# Fitting a nanobody to a 2Fe-2S ferredoxin-type protein

The target, a 2Fe-2S ferredoxin-type domain-containing protein from Pseudomonadota: MTTLTVMPAGKTVEVSEGTTLLAALLGAEIAIPHKCEGQAKCGSCHIFVHEGRKGLSKIARLENEKLDSIVGVGSKSRLACQATVLGTEDVKIELLGFSSGF

The starting nanobody: EVQLVESGGGLVQPGGSLTLSCAASGFPVSYYEHAWYRQAPGKKRELVAGVTRRGRIPYMDSVKGRFTISRDNAKNSVYLQMNSLRAEDTAVYYCAALEYTDYDYYEYYWGQGTLVTVSS

The site includes target Phe48 on a strand, Asp68 on a helix, and loops around Val71–Lys76 and Phe98–Phe102. All structures and outcomes here come from computation, not experiment. Numbering runs sequentially along each chain, without an antibody scheme. Each trial is compared with the baseline, the best design so far.

## The CDR loops and the target surface

Binder Arg53 grazes target Val73 and Gly74, binder Leu98 grazes target Gly72, and binder Tyr106 rests on target Phe48 and Phe98. Could p.Arg53Tyr, p.Leu98Ile and p.Tyr106Phe cost the binder some grip?

Yes, the predicted grip loosens. No dependable pose emerges to explain why, and the set is dropped.

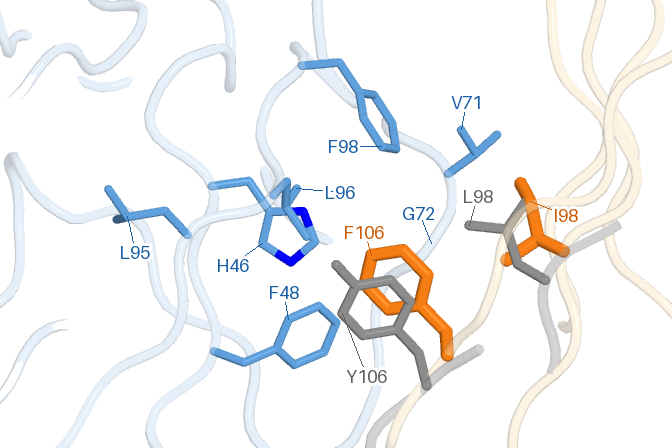
Replacements p.Tyr106Phe and p.Leu98Ile, old side chains gray and new ones orange, with target Phe48, Gly72 and Phe98 in blue. Only one of the repeated predictions is pictured each time, with dashes for its possible hydrogen bonds; a bond that most other predictions lack is treated as absent in the text.

A quick check on p.Pro58Phe, in CDR2 where the proline meets target Phe102: gain, loss or wash?

A predicted loss against this baseline, which stays. The variant's pose is too uncertain to supply a reason.

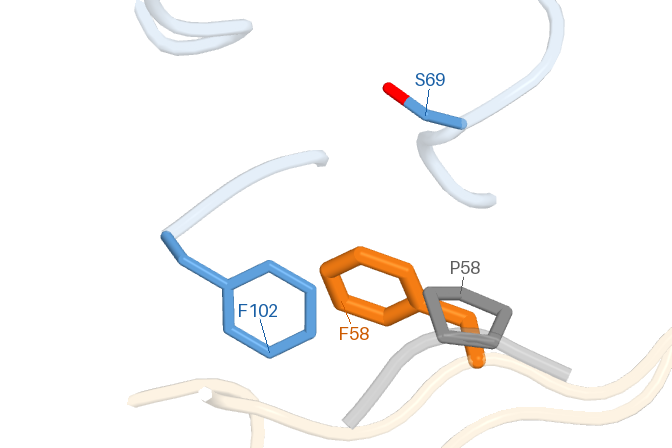
Replacement p.Pro58Phe, laid onto the earlier design's pose, with target Ser69 and Phe102.

In CDR3, Tyr100 lies against target Phe48 and Gly74, binder Tyr105 has no steady partner, and binder Tyr106 meets target Phe48 and Phe98. Would swapping the baseline for a variant with p.Tyr100Val, p.Tyr105Leu and p.Tyr106Pro improve our hit?

Yes, a computed improvement, and all three enter the baseline. Val100 meets target Gly72, Leu105 reaches target Phe48 and Glu94, and Pro106 fits against target Phe48 and Gly72. Binder Asp102 adds a backbone hydrogen bond to target Ser75. Smaller side chains and a stiffening proline may seat the loop better, though no single replacement can claim the credit.

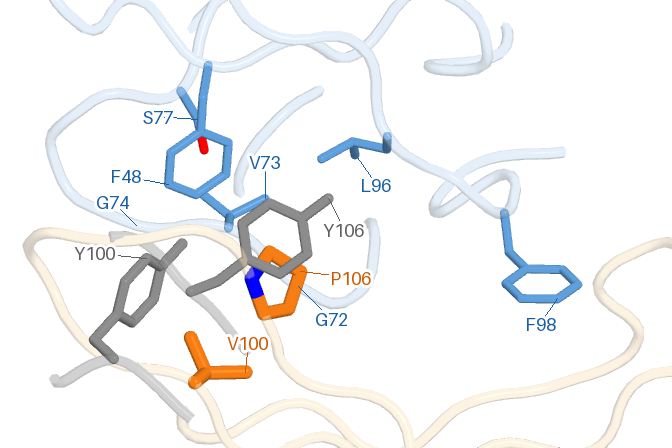
Replacements p.Tyr106Pro and p.Tyr100Val with target Phe48, Gly72 and Phe98.

## Around target Gly72 and Asp68

Glu33 in CDR1 hydrogen-bonds to the backbone of target Gly72. Would you expect p.Glu33Met to help the binder engage?

No, modelled engagement seems unaffected, so Glu33 stays. Methionine loses the bond and only brushes target Val73. New hydrogen bonds from binder Thr52 and Arg53 to the target backbone may compensate.

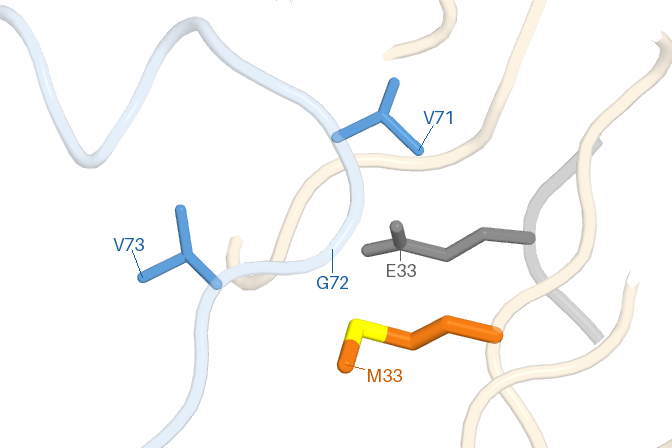
Replacement p.Glu33Met with target Val71, Gly72 and Val73.

Is the interaction likely to be reinforced by p.Glu33Asp, which shortens that same partner of target Gly72?

No, it is predicted to stay much as it is, and the baseline stands. Aspartate keeps the bond. Extra packing elsewhere perhaps offsets lost backbone bonds to target Ser75 and Lys76.

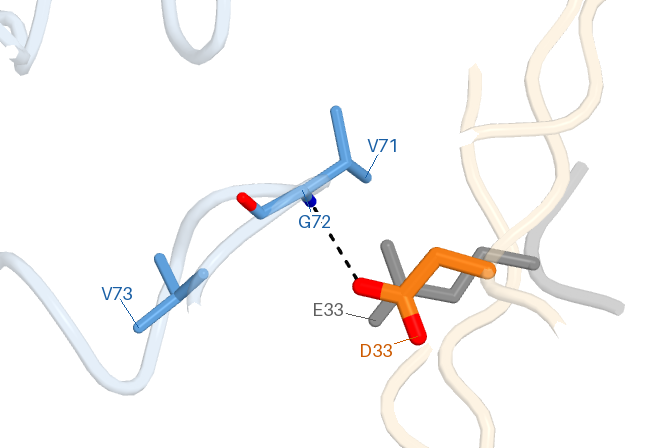
Replacement p.Glu33Asp with target Val71, Gly72 and Val73.

Binder Arg54 forms a salt bridge with target Asp68, which binder Arg56 skims, while binder Pro106 touches target Phe48 and Gly72. In what direction, if any, would p.Arg54Tyr, p.Arg56Ser and p.Pro106Asn move binding?

Steeply downward, by prediction, so none is kept. Losing both the charge pair and the proline's rigidity is a plausible cause, but there is no reliable pose to check.

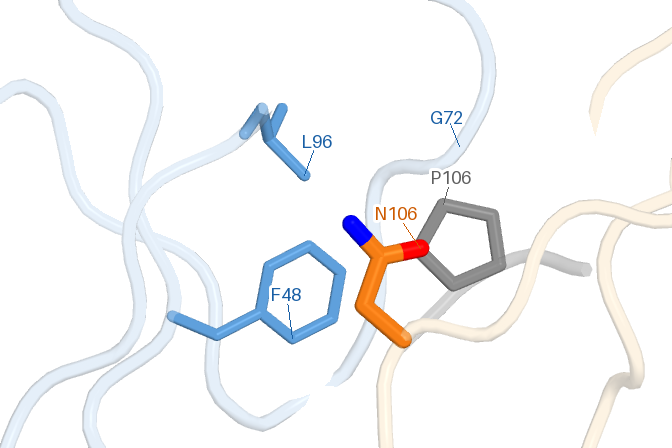
Replacement p.Pro106Asn with target Phe48, Gly72 and Leu96.

Could p.Asp104Glu, at a CDR3 position that hardly reaches target Phe48, cost some grip?

No, the computed grip stays about as before, and Asp104 remains. Glutamate makes equally faint contact, suggesting its extra length finds nothing to hold.

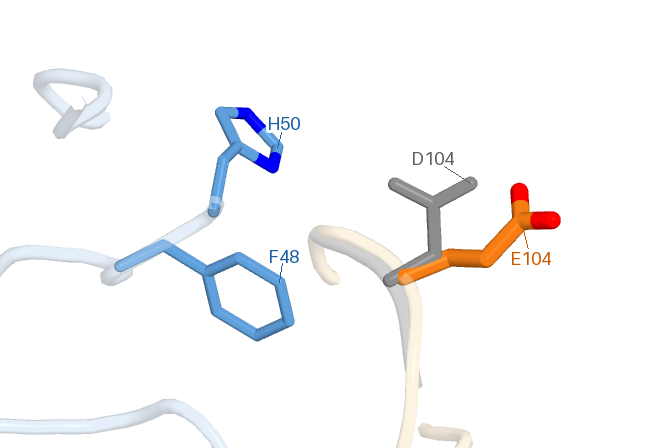
Replacement p.Asp104Glu with target Phe48 and His50.

What about p.Arg54Lys, at the CDR2 salt bridge to target Asp68: gain, loss or wash?

A predicted wash, leaving the baseline alone. Lysine preserves the bridge, so either positive side chain appears to serve.

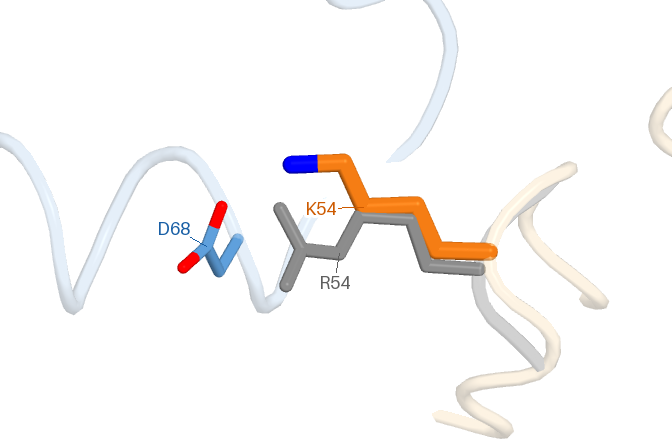
Replacement p.Arg54Lys with target Asp68.

Val51 in CDR2 lightly touches target Val71. Would trading the baseline for the p.Val51Tyr variant improve our hit?

No, it is modelled as a lateral change and left behind. Tyrosine finds no lasting contact, suggesting a peripheral position, although binder Arg56 now leans on target Asp68.

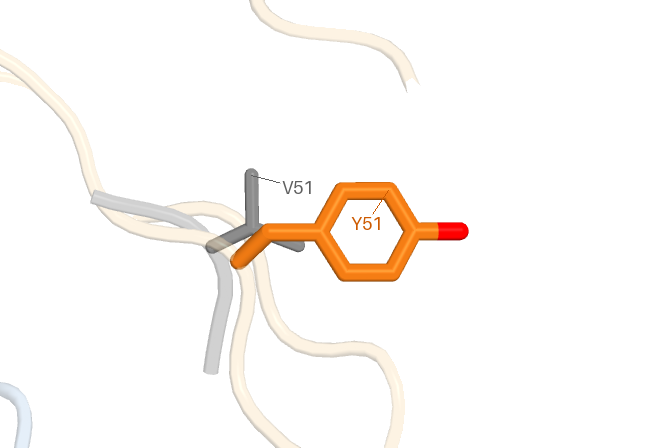
Replacement p.Val51Tyr, with no target residue close enough to draw.

## Target Phe98 and the neighbouring loop

Binder Arg56 and Asp104 skim target Asp68 and Phe48 respectively, and binder Tyr108 rests on target Phe98. Would you expect p.Arg56Tyr, p.Asp104Phe and p.Tyr108Phe to help engagement?

No, predicted engagement hardly changes, and the baseline holds. Tyr56 settles against target Asp68, Phe104 stays marginal, and Phe108 still meets target Phe98. That target ring gains binder Pro106 but loses binder Trp110, so the changes may cancel.

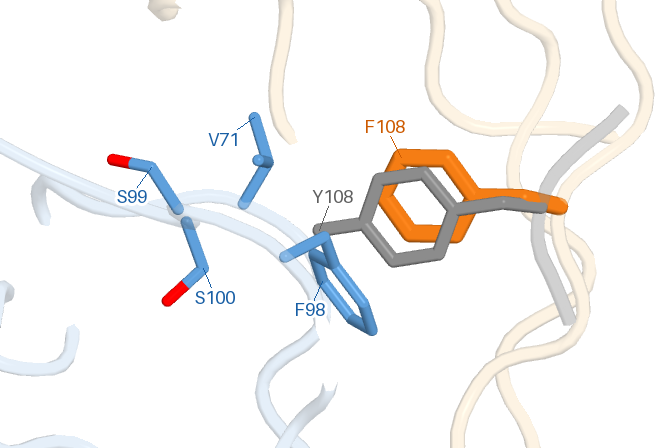
Replacement p.Tyr108Phe with target Val71 and Phe98.

Is the interaction likely to be reinforced by p.Tyr108Ile alone, at that CDR3 contact with target Phe98?

Yes, reinforcement is predicted, and Ile108 joins the baseline. It keeps the contact, and binder Leu98 and Pro106 now meet the same ring, although the backbone bond to target Lys76 goes. A compact, branched side chain probably lets its neighbours close in.

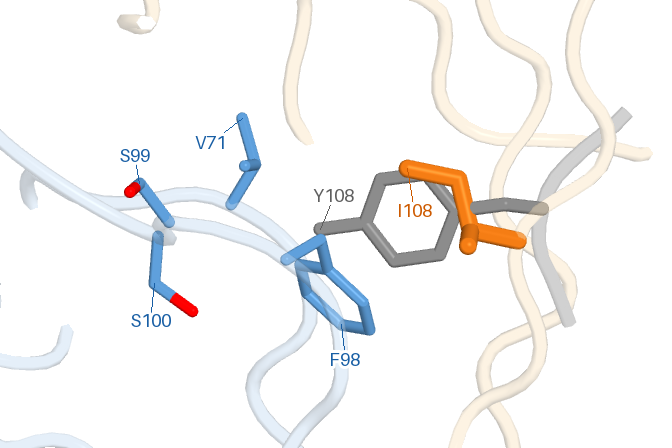
Replacement p.Tyr108Ile with target Val71 and Phe98.

Which way, if any, would p.Glu33His move binding, given the glutamate's hydrogen bond to target Gly72?

Downward in the computation, so Glu33 stays. Histidine presses on target Val71 and Gly72 and bonds to the target backbone at Gly72 and Val73. However, the backbone-to-backbone bond between binder Asp102 and target Ser75 disappears, along with some packing elsewhere. Accommodating the ring may disturb the wider fit.

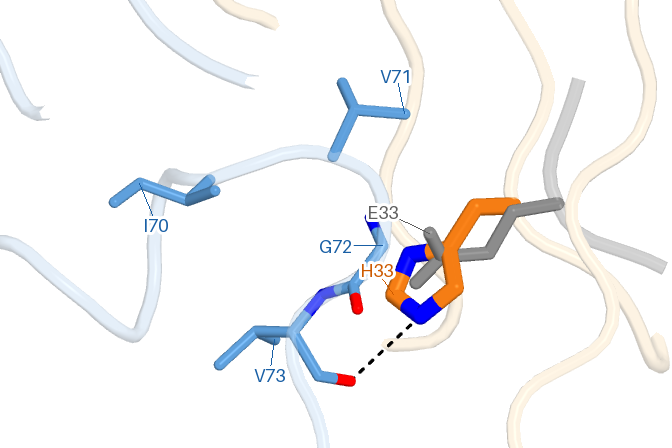
Replacement p.Glu33His with target Val71, Gly72 and Val73.

Binder Arg54 now only grazes target Asp68, binder Leu98 touches target Val71 and Phe98, and binder Asp102 bonds through its backbone to target Ser75. Could p.Arg54Ser, p.Leu98Gly and p.Asp102Tyr cost some grip?

Yes, the modelled grip loosens greatly, and the set is discarded. Glycine may leave a hydrophobic gap, but with combined replacements and no trustworthy pose, that is conjecture.

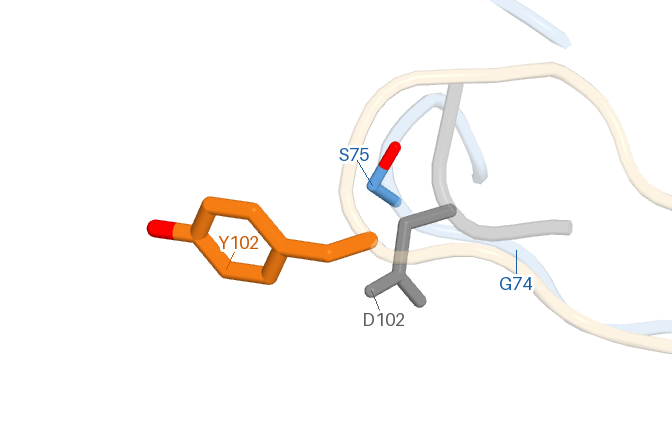
Replacement p.Asp102Tyr with target Gly74 and Ser75.

A quick check on p.Asp102Glu, at that backbone link to target Ser75: gain, loss or wash?

A computed wash, so Asp102 is retained. The backbone bonds survive, probably because they depend little on side-chain length.

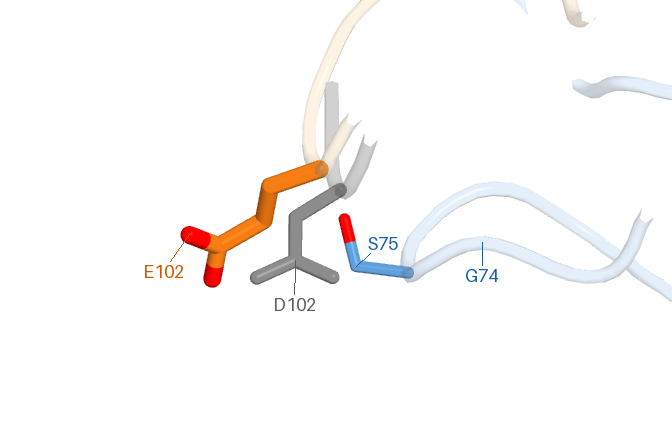
Replacement p.Asp102Glu with target Gly74 and Ser75.

## Around target Glu94, Lys76 and Phe102

Binder Glu33 bonds to target Gly72, binder Asp104 brushes target Phe48, and binder Leu105 lies on target Phe48 and Glu94. Would exchanging the baseline for a variant with p.Glu33Ala, p.Asp104Gly and p.Leu105Asp improve our hit?

No, a large setback is predicted, and the baseline stands. Ala33 loses the hydrogen bond, Gly104 makes scant contact, and Asp105 puts negative charge beside target Glu94. Repulsion and lost packing probably contribute, though neither is tested alone.

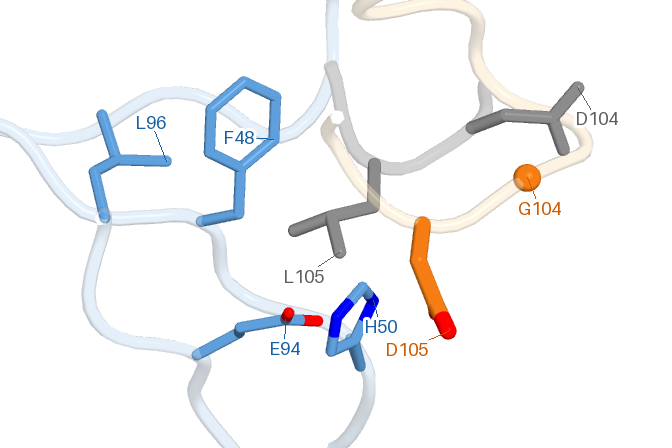
Replacements p.Leu105Asp and p.Asp104Gly with target Phe48 and Glu94.

Tyr103 in CDR3 just skims target Phe48, Ser75 and Lys76. Would you expect p.Tyr103Glu to help engagement?

No, computed engagement seems unaffected, and Tyr103 stays. Glutamate forms a salt bridge with target Lys76, which may only repay the cost of drawing both charges away from water.

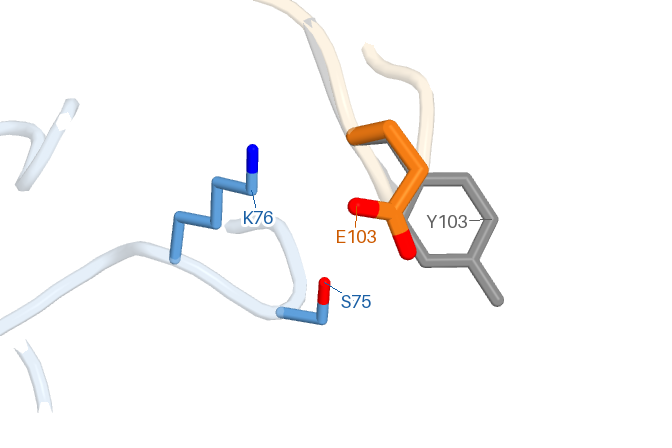
Replacement p.Tyr103Glu with target Ser75 and Lys76.

Binder Pro58 now rests on target Ser69 and Phe102. Is the interaction likely to be reinforced by p.Pro58Phe on this baseline?

Yes, the modelled interaction strengthens, and Phe58 is kept. Its ring nestles against target Ile70, Val71, Gly101 and Phe102, a largely nonpolar patch. The same replacement fares worse in the starting design, so the intervening CDR3 changes presumably allow a fit that accommodates the ring.

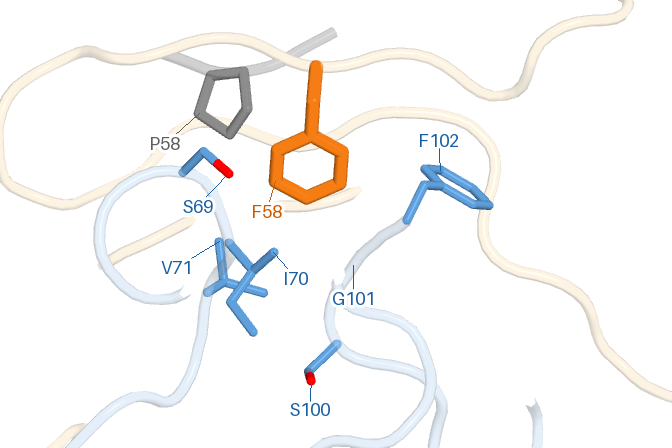
Replacement p.Pro58Phe with target Ile70, Val71, Gly101 and Phe102.

## The whole interface

The best design overall carries p.Pro58Phe, p.Tyr100Val, p.Tyr105Leu, p.Tyr106Pro and p.Tyr108Ile. It has a confidently modelled interface and is predicted to bind far better than the start.

Its sequence: EVQLVESGGGLVQPGGSLTLSCAASGFPVSYYEHAWYRQAPGKKRELVAGVTRRGRIFYMDSVKGRFTISRDNAKNSVYLQMNSLRAEDTAVYYCAALEVTDYDLPEIYWGQGTLVTVSS

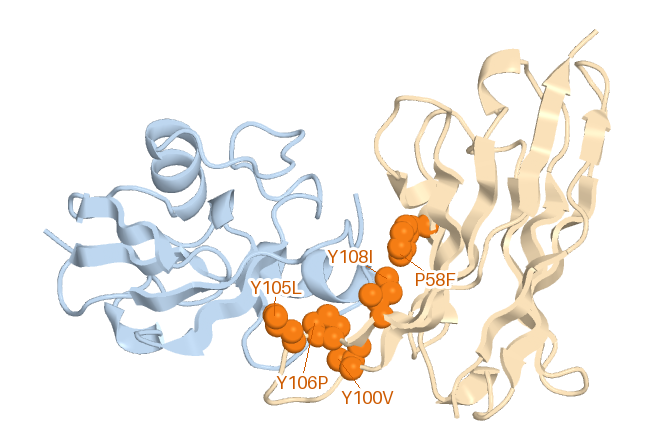
The final complex, target pale blue and binder pale orange, with side chains that differ from the start as orange spheres.

What does this target want from a binder? The predictions favor compact nonpolar CDR3 side chains: Leu98, Val100, Leu105, Pro106 and Ile108 together cover target Phe48, Val71, Gly72 and Phe98. With that loop in place, they favor phenylalanine at binder position 58, joining framework Leu47 and Met60 around target Phe102. Binder Glu33 and Tyr37 hydrogen-bond to the target backbone, while binder positions 102 and 103 use their own backbones to reach target Ser75 and Lys76.

Like-for-like charge swaps and an added salt bridge bring no clear predicted gain. The predictions disfavor histidine at binder position 33 and, from combined trials only, suggest caution about an acid at 105, glycine at 98, or losing Pro106 together with Arg54 and Arg56.